# An antibody Fv against a Rhizobium toxin

A tryptophan, with its broad indole ring, stood out in the site that an antibody Fv covered on a toxin from Rhizobium. It lay in a helical stretch mixing aromatic and charged side chains.

Toxin sequence: MSVKSRSCKLLPKARQDLEAIWRYTFETWSLQQANTYYSELIGCFPELAAGTARGRKVSGIKPDYLALACGSHFIIYKGDAQTLTIIRILHRRMNIAAHL

Starting Fv: VH: EVQLQESGPGLVKPSQSLSLTCTVTGYSFTSDDIWNWLRQLPGNKLEWMGYIIYSGSTLYNPSLKRRISITRDTSKNQFFLQLNSVTTEDTATYYCARKVVRNNKLKQYWGQGTSVTVSS VL: DIQMTQTTSSLSASLGDRVTISCRASQDIVGELNWYQQKPDGTVKLLIYYASKLLSGVPSRFSGSGSGTDYSLTISNLDQDDIATYFCQQLGGVSRTFGGGTKLEIK

This is the structural model for those sequences.
Amino acid sequence: MSVKSRSCKLLPKARQDLEAIWRYTFETWSLQQANTYYSELIGCFPELAAGTARGRKVSGIKPDYLALACGSHFIIYKGDAQTLTIIRILHRRMNIAAHL
Amino acid sequence: EVQLQESGPGLVKPSQSLSLTCTVTGYSFTSDDIWNWLRQLPGNKLEWMGYIIYSGSTLYNPSLKRRISITRDTSKNQFFLQLNSVTTEDTATYYCARKVVRNNKLKQYWGQGTSVTVSS
Amino acid sequence: DIQMTQTTSSLSASLGDRVTISCRASQDIVGELNWYQQKPDGTVKLLIYYASKLLSGVPSRFSGSGSGTDYSLTISNLDQDDIATYFCQQLGGVSRTFGGGTKLEIK
């Protein structure tokens, strides 16, 4: 029996987070690093959608929100039986509640 | 070796456009380069204005976004700043700067700066 | 937008001293901060990026530290060549804002 993968949806803020991460990585590290890290981050989305990776609850935020560590960031998401929704992508050093 | 030189008029009247050129010698543009404009306002106030990259894509400081344009001419090894509708508050020393990452090392080079006065 | 504050605008110290220059962001910038040196002749050099990483060729007596909203540049064993104004710059927001600078003089 296989687990069905959910569809994955990014909120506008999450898209903005990805763009900002790519830009800073390009500006500070390299084009190659920016592309590689971007691919690493988006590579976590199918694993969340399929249920092969699972985030954890975080105190002080909505009870249906989960956080998965991916690289130097947390992917903040929620989901139902059909859809995985990416809410934010926040640096792991940030206070998650303060930035939602 | 690699040198950046700003050029343009030192005096501009209010409401006109300020146009500056950065000429790069000893180096050809690559996809790893980020070409910046910055300025230093009175009182040592540094401000990042924006950049252009090899593809022609730009990023601008939101405070200037409606007035600024950065372009490049790869055949002349130059990039350009245009700032529209200037006021006396745009009086500053203007710098161009190259940022690049090569072999996992960040490097940044600044021009000498050019003084621009906005006055009637 | 992210404001950067360097509350000390001018600092005097003796050769051989250790000084610390502070920079505070109006919000968490997660170490996305640069330090620059501007010599009296106007020449600008990047010293430190990502809060604590030293550029190649910068003497090891320069160091950067900090996290969240609070960052510092430390200069040990002050040398005559360190007479300059030092600026922080945040890269956490699109405005790339600089601090107001700290002028260092050797007495």

All structures and binding effects here came from computation, not experiment. Numbering runs sequentially along each chain. Binder residues are marked VH or VL, and unmarked residues belong to the toxin.

At the start, VL surrounded Tyr24 and Trp29 and reached His91 and Met94. VH covered Arg23, Phe26 and Glu27, and Glu27 also formed a salt bridge with VL Arg96.

## The aromatic face at Tyr24 and Trp29

The first step changed VL Glu32 to Arg and VL Tyr50 to Ala. Both old residues touched Tyr24, and the tyrosine also met Trp29. Predicted affinity was higher, and the pair became part of the running best. VL Arg32 lay against Tyr24, VL Ala50 kept only Trp29, and VH Lys99 gained hydrogen bonds to the backbone of Phe26 and Glu27. A cation beside an aromatic ring may have helped, as may reduced crowding, but the edits were not separated.

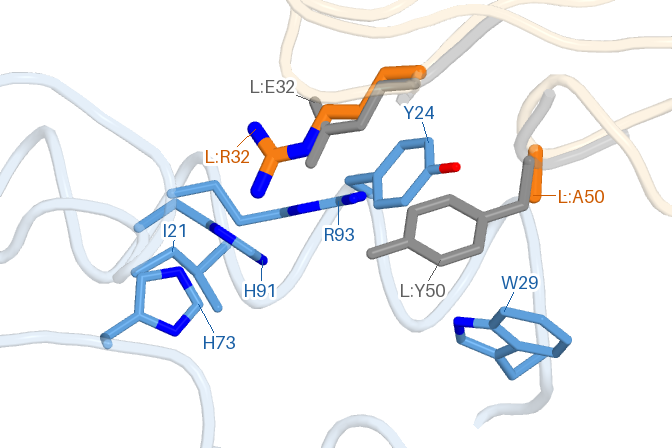
VL Glu32 to Arg and VL Tyr50 to Ala near Tyr24 and Trp29, with old side chains gray, new ones orange and toxin residues blue. Only one of the repeated predictions is pictured each time, with dashes for its possible hydrogen bonds; the text counts only contacts that most of the models share.

## The Arg23–Glu27 pair and the edge at Met94

VH Tyr51, which rested against Glu27 and hydrogen-bonded to it, was changed to Arg. A large predicted loss followed. The complex could not be modelled reliably, so contacts offered no explanation.

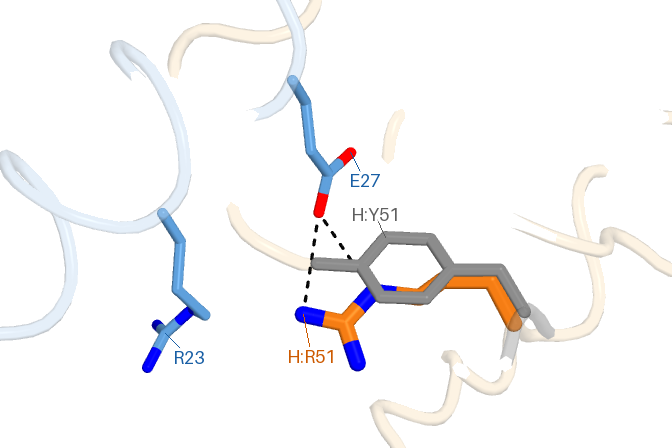
VH Tyr51 to Arg, with Arg23 and Glu27.

Next came VL Val30 to Ile, at a position touching His91 and Met94. This brought a predicted gain and was kept. Isoleucine had the same neighbours, but far away VH Tyr51, VH Ser57 and the backbone of VH Thr58 gained hydrogen bonds to Arg23, while VH Lys99 lost its bonds. A small shift of the whole Fv may have mattered more than the added carbon.

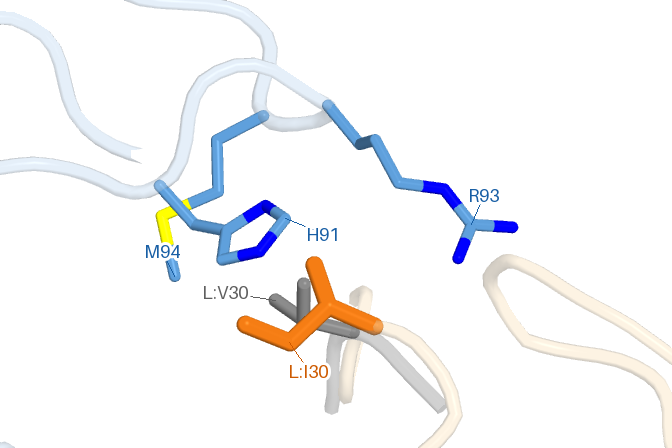
VL Val30 to Ile, with His91, Arg93 and Met94.

VH Tyr51 to Gln and VH Ser57 to Gln together replaced two partners of Arg23, the first also bonded to Glu27. Predicted affinity was much lower. No dependable structure emerged, although glutamine can form hydrogen bonds; the groups may need precise placement.

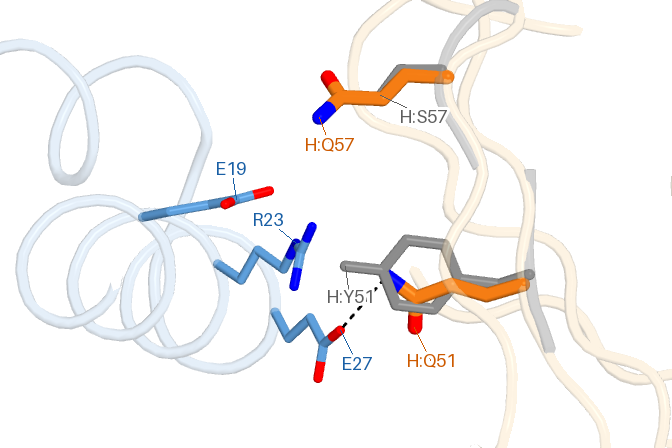
VH Tyr51 to Gln and VH Ser57 to Gln, with Arg23 and Glu27.

The following step paired VH Tyr51 to Arg with VL Tyr49 to Lys. The first tyrosine bridged Arg23 and Glu27, and the second touched Thr28. Predicted affinity hardly moved, and the running best stood. VH Arg51 formed a salt bridge with Glu27 but sat near the like charge of Arg23, which lost its bonds to VH Ser57 and VH Thr58. VL Lys49 bonded to the Thr28 backbone and reached Trp29, perhaps offsetting that cost.

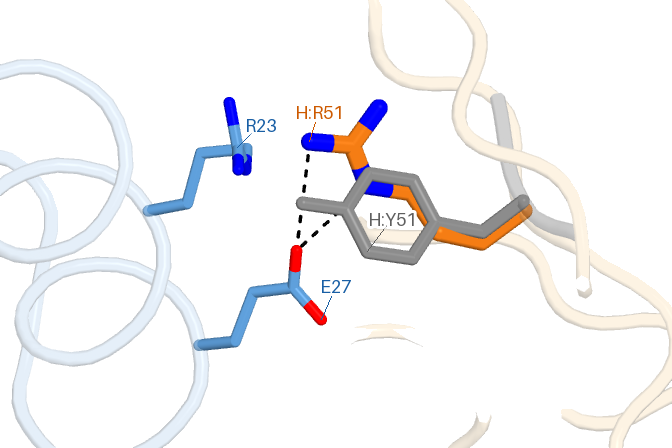
VH Tyr51 to Arg, with Arg23 and Glu27.

VH Leu59, lying against Arg23, then became Val, while VH Asn104, hydrogen-bonded to Gln33, became Glu. The result was a large predicted loss. Valine still touched Arg23, but the hydrogen bonds around that arginine vanished, and VH Glu104 found no lasting partner. Either edit could have been responsible.

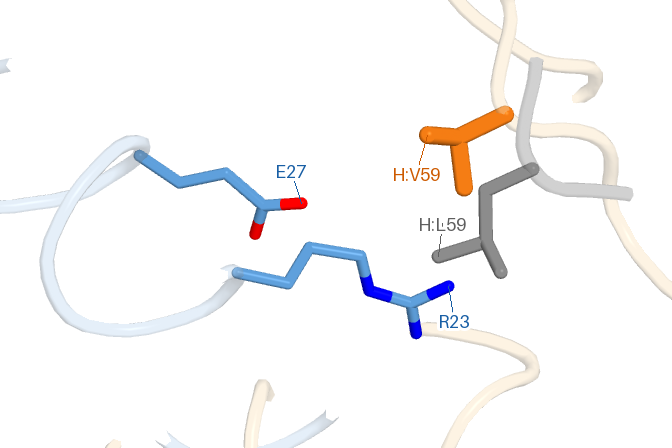
VH Leu59 to Val, with Arg23 and Glu27.

Another step combined VH Tyr51 to Phe with VH Leu59 to Val, altering the bridge between Arg23 and Glu27 and the cover over Arg23. Predicted affinity fell sharply. The model settled on no trustworthy arrangement. Phenylalanine lacks the bonding hydroxyl, a plausible cost that could not be separated from the valine's.

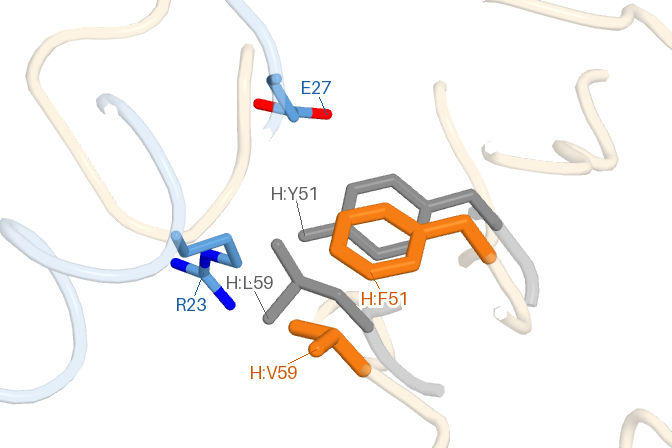
VH Tyr51 to Phe and VH Leu59 to Val, with Arg23 and Glu27.

VH Ile53, which touched Phe26, was changed to Leu, and VL Ile30, against His91 and Met94, returned to Val. The pair gave a predicted gain and was carried forward. VH Leu53 reached Trp22 as well as Phe26, and VL Val30 added a backbone hydrogen bond to Arg93. Leucine's more distant branch may suit the two rings, though neither edit was tried alone on this running best.

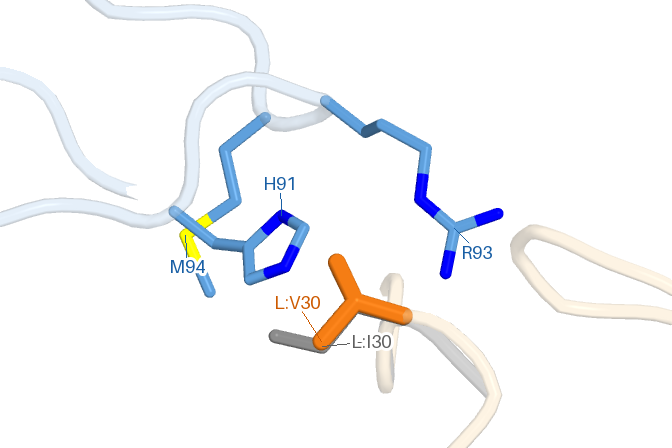
VL Ile30 to Val, with His91, Arg93 and Met94.

## Side chains along the helix, from Trp22 to Trp29

VL Arg32 to Tyr and VL Ala50 to Tyr replaced the residues touching Tyr24 and Trp29, respectively. There was a large predicted loss. Both new rings met Tyr24, and VL Tyr50 also met Trp29, so added contact was no guarantee of improvement. Crowding or the missing charge may have been the cause.

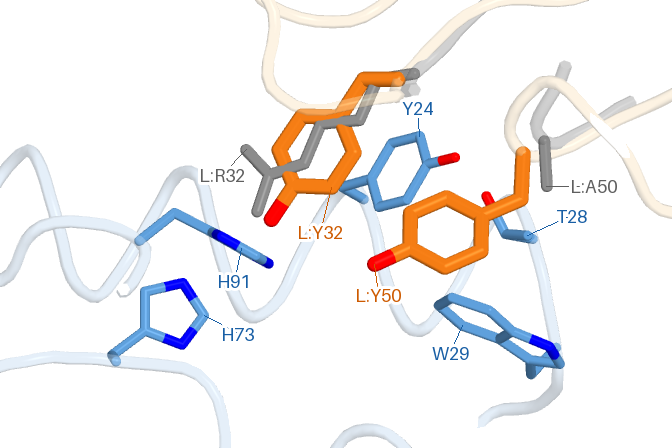
VL Arg32 to Tyr and VL Ala50 to Tyr, with Tyr24 and Trp29.

VH Leu59, the cover over Arg23, was next changed to Ile alone. Predicted affinity was far lower. Isoleucine still touched Arg23, but VH Tyr51 and VH Ser57 lost their bonds to it, and VH Leu53 left Trp22. Isoleucine and valine both branch next to the backbone, a shape that probably disturbed this cluster.

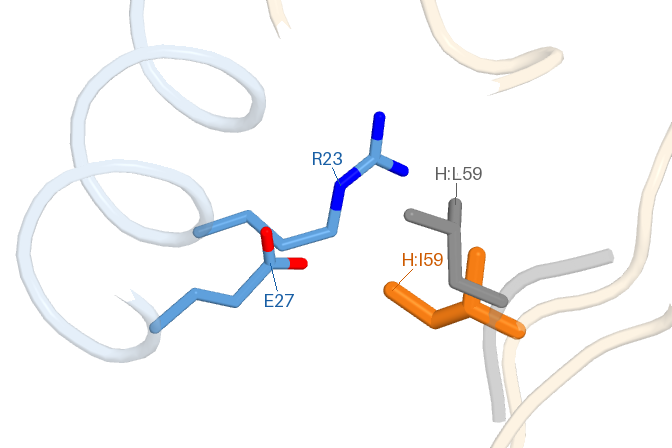
VH Leu59 to Ile, with Arg23 and Glu27.

VL Arg32, on Tyr24, became Lys, while VL Tyr49, on Thr28 and Trp29, became His. Predicted affinity was essentially unchanged, and neither edit was kept. Both retained their neighbours, and histidine added a bond to the Thr28 backbone. Lysine seemed an adequate cation, unless opposing effects cancelled.

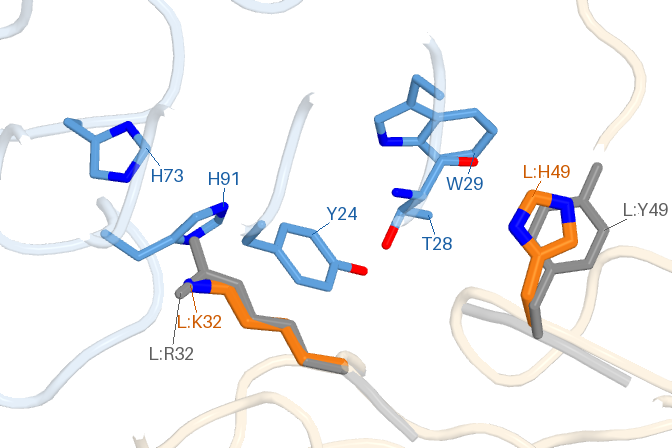
VL Arg32 to Lys and VL Tyr49 to His, with Tyr24, Thr28 and Trp29.

VH Ile34 to Phe came with VH Leu53 to Val. The isoleucine had touched Phe26 and Glu27, and the leucine Trp22 and Phe26. A large predicted loss resulted. Phenylalanine kept both neighbours, but valine lost Trp22 and only grazed Phe26, while Arg23 lost its bonds to VH Ser57 and VH Thr58. One side chain may have been too bulky, or the other too short.

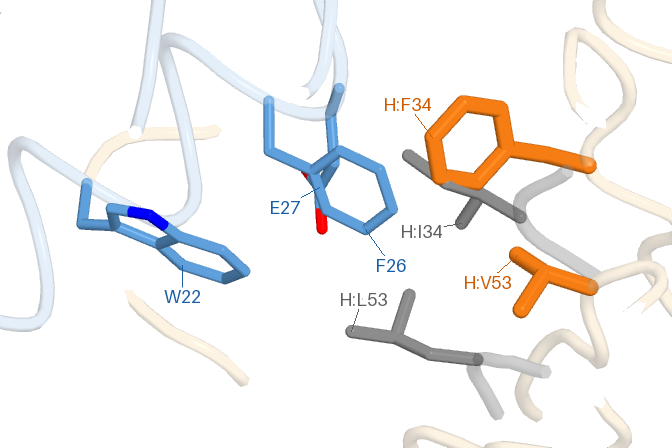
VH Ile34 to Phe and VH Leu53 to Val, with Trp22, Phe26 and Glu27.

VH Ile34 to Thr and VL Arg32 to Ile then altered the contacts with Phe26 and Glu27 on one side and Tyr24 on the other. Predicted affinity dropped steeply. With the placement of the Fv uncertain, neither the reduced hydrophobic surface nor the removed charge could be singled out.

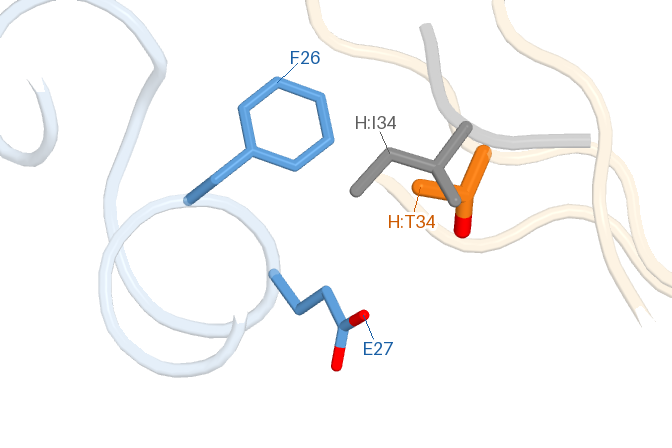
VH Ile34 to Thr, with Phe26 and Glu27.

VL Arg32, against Tyr24, was changed to Leu on its own. This produced a large predicted loss. Leucine still touched the ring, so contact alone did not explain it. Together with the tyrosine, isoleucine and lysine variants, the result suggested a preference for a long, positive side chain, perhaps through cation–π attraction.

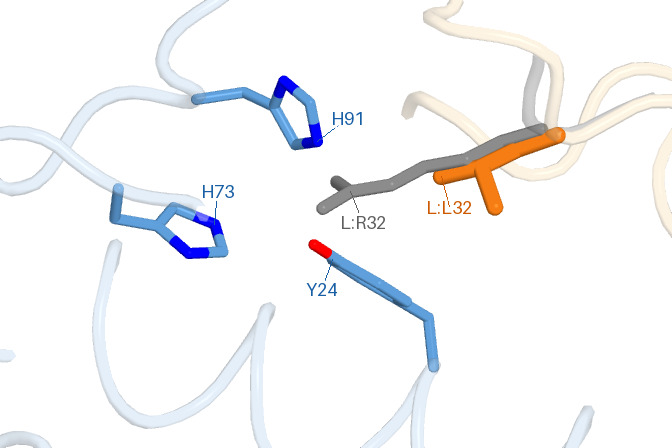
VL Arg32 to Leu, with Tyr24, His73 and His91.

VL Tyr49, a framework residue touching Thr28 and Trp29, was changed to Lys alone. Predicted affinity was higher, and the edit joined the running best. Lysine kept both contacts and hydrogen-bonded to the Thr28 backbone. Histidine had made such a bond without a gain, albeit alongside another edit, so lysine's charge near the indole and the helix end may also have counted.

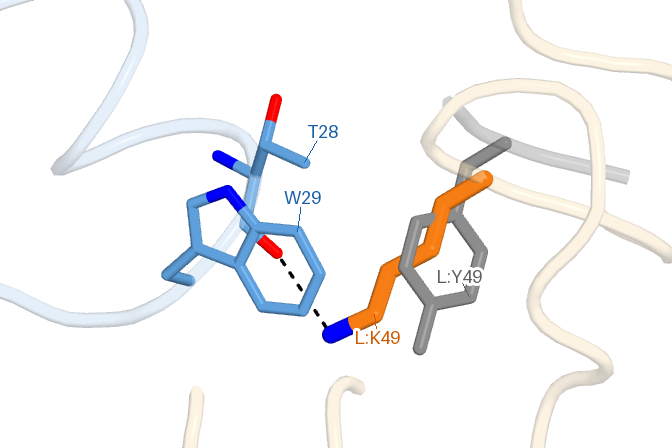
VL Tyr49 to Lys, with Thr28 and Trp29.

VH Leu106, which only brushed Glu27 and Thr28, became Ile. The prediction stayed level, and leucine remained. Isoleucine settled against Thr28 and VH Asn104 gained a backbone bond with Trp29, while VH Val101 exchanged Ser30 for Glu27. The loop apparently rearranged without net benefit.

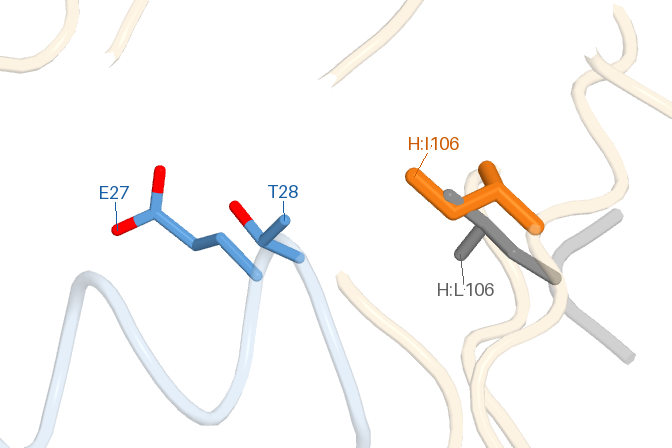
VH Leu106 to Ile, with Glu27 and Thr28.

VH Ser57, hydrogen-bonded to Arg23, was changed to Asp. Predicted affinity was about the same, so serine stayed. Aspartate formed a salt bridge with Arg23, but the cost of shedding water may have cancelled the attraction.

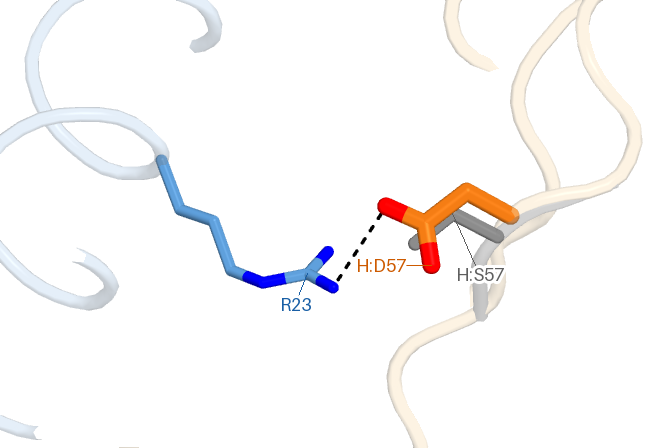
VH Ser57 to Asp, with Arg23.

## The whole interface

The best design carried VH Ile53 to Leu, VL Glu32 to Arg, VL Tyr49 to Lys and VL Tyr50 to Ala. Its interface was modelled with confidence, and its predicted affinity was much higher than at the start.

Final Fv: VH: EVQLQESGPGLVKPSQSLSLTCTVTGYSFTSDDIWNWLRQLPGNKLEWMGYILYSGSTLYNPSLKRRISITRDTSKNQFFLQLNSVTTEDTATYYCARKVVRNNKLKQYWGQGTSVTVSS VL: DIQMTQTTSSLSASLGDRVTISCRASQDIVGRLNWYQQKPDGTVKLLIKAASKLLSGVPSRFSGSGSGTDYSLTISNLDQDDIATYFCQQLGGVSRTFGGGTKLEIK

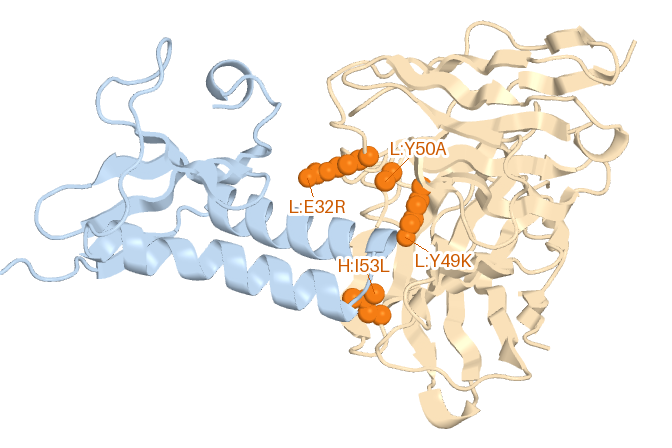
The final complex, with the toxin pale blue, the Fv pale orange and side chains that differ from the start as orange spheres.

The predictions favored long cations beside the toxin's aromatic face: Arg, or possibly Lys, at VL 32 against Tyr24, and Lys at VL 49 against Thr28 and Trp29, with a small Ala at VL 50. Around Arg23 and Glu27, they favored Tyr at VH 51, Ser or Asp at VH 57 and Leu at VH 59, with VL Arg96 retained as the salt-bridge partner of Glu27. Trp22 and Phe26 appeared best served by Leu at VH 53, with Ile at VH 34 also covering Phe26, while Val or Ile at VL 30 covered His91 and Met94.

The predictions disfavored uncharged hydrophobic residues at VL 32, side chains branched next to the backbone at VH 59, and replacement of VH Tyr51. Every large predicted loss that could be modelled either weakened the hydrogen bonding around Arg23 or removed the cation beside Tyr24.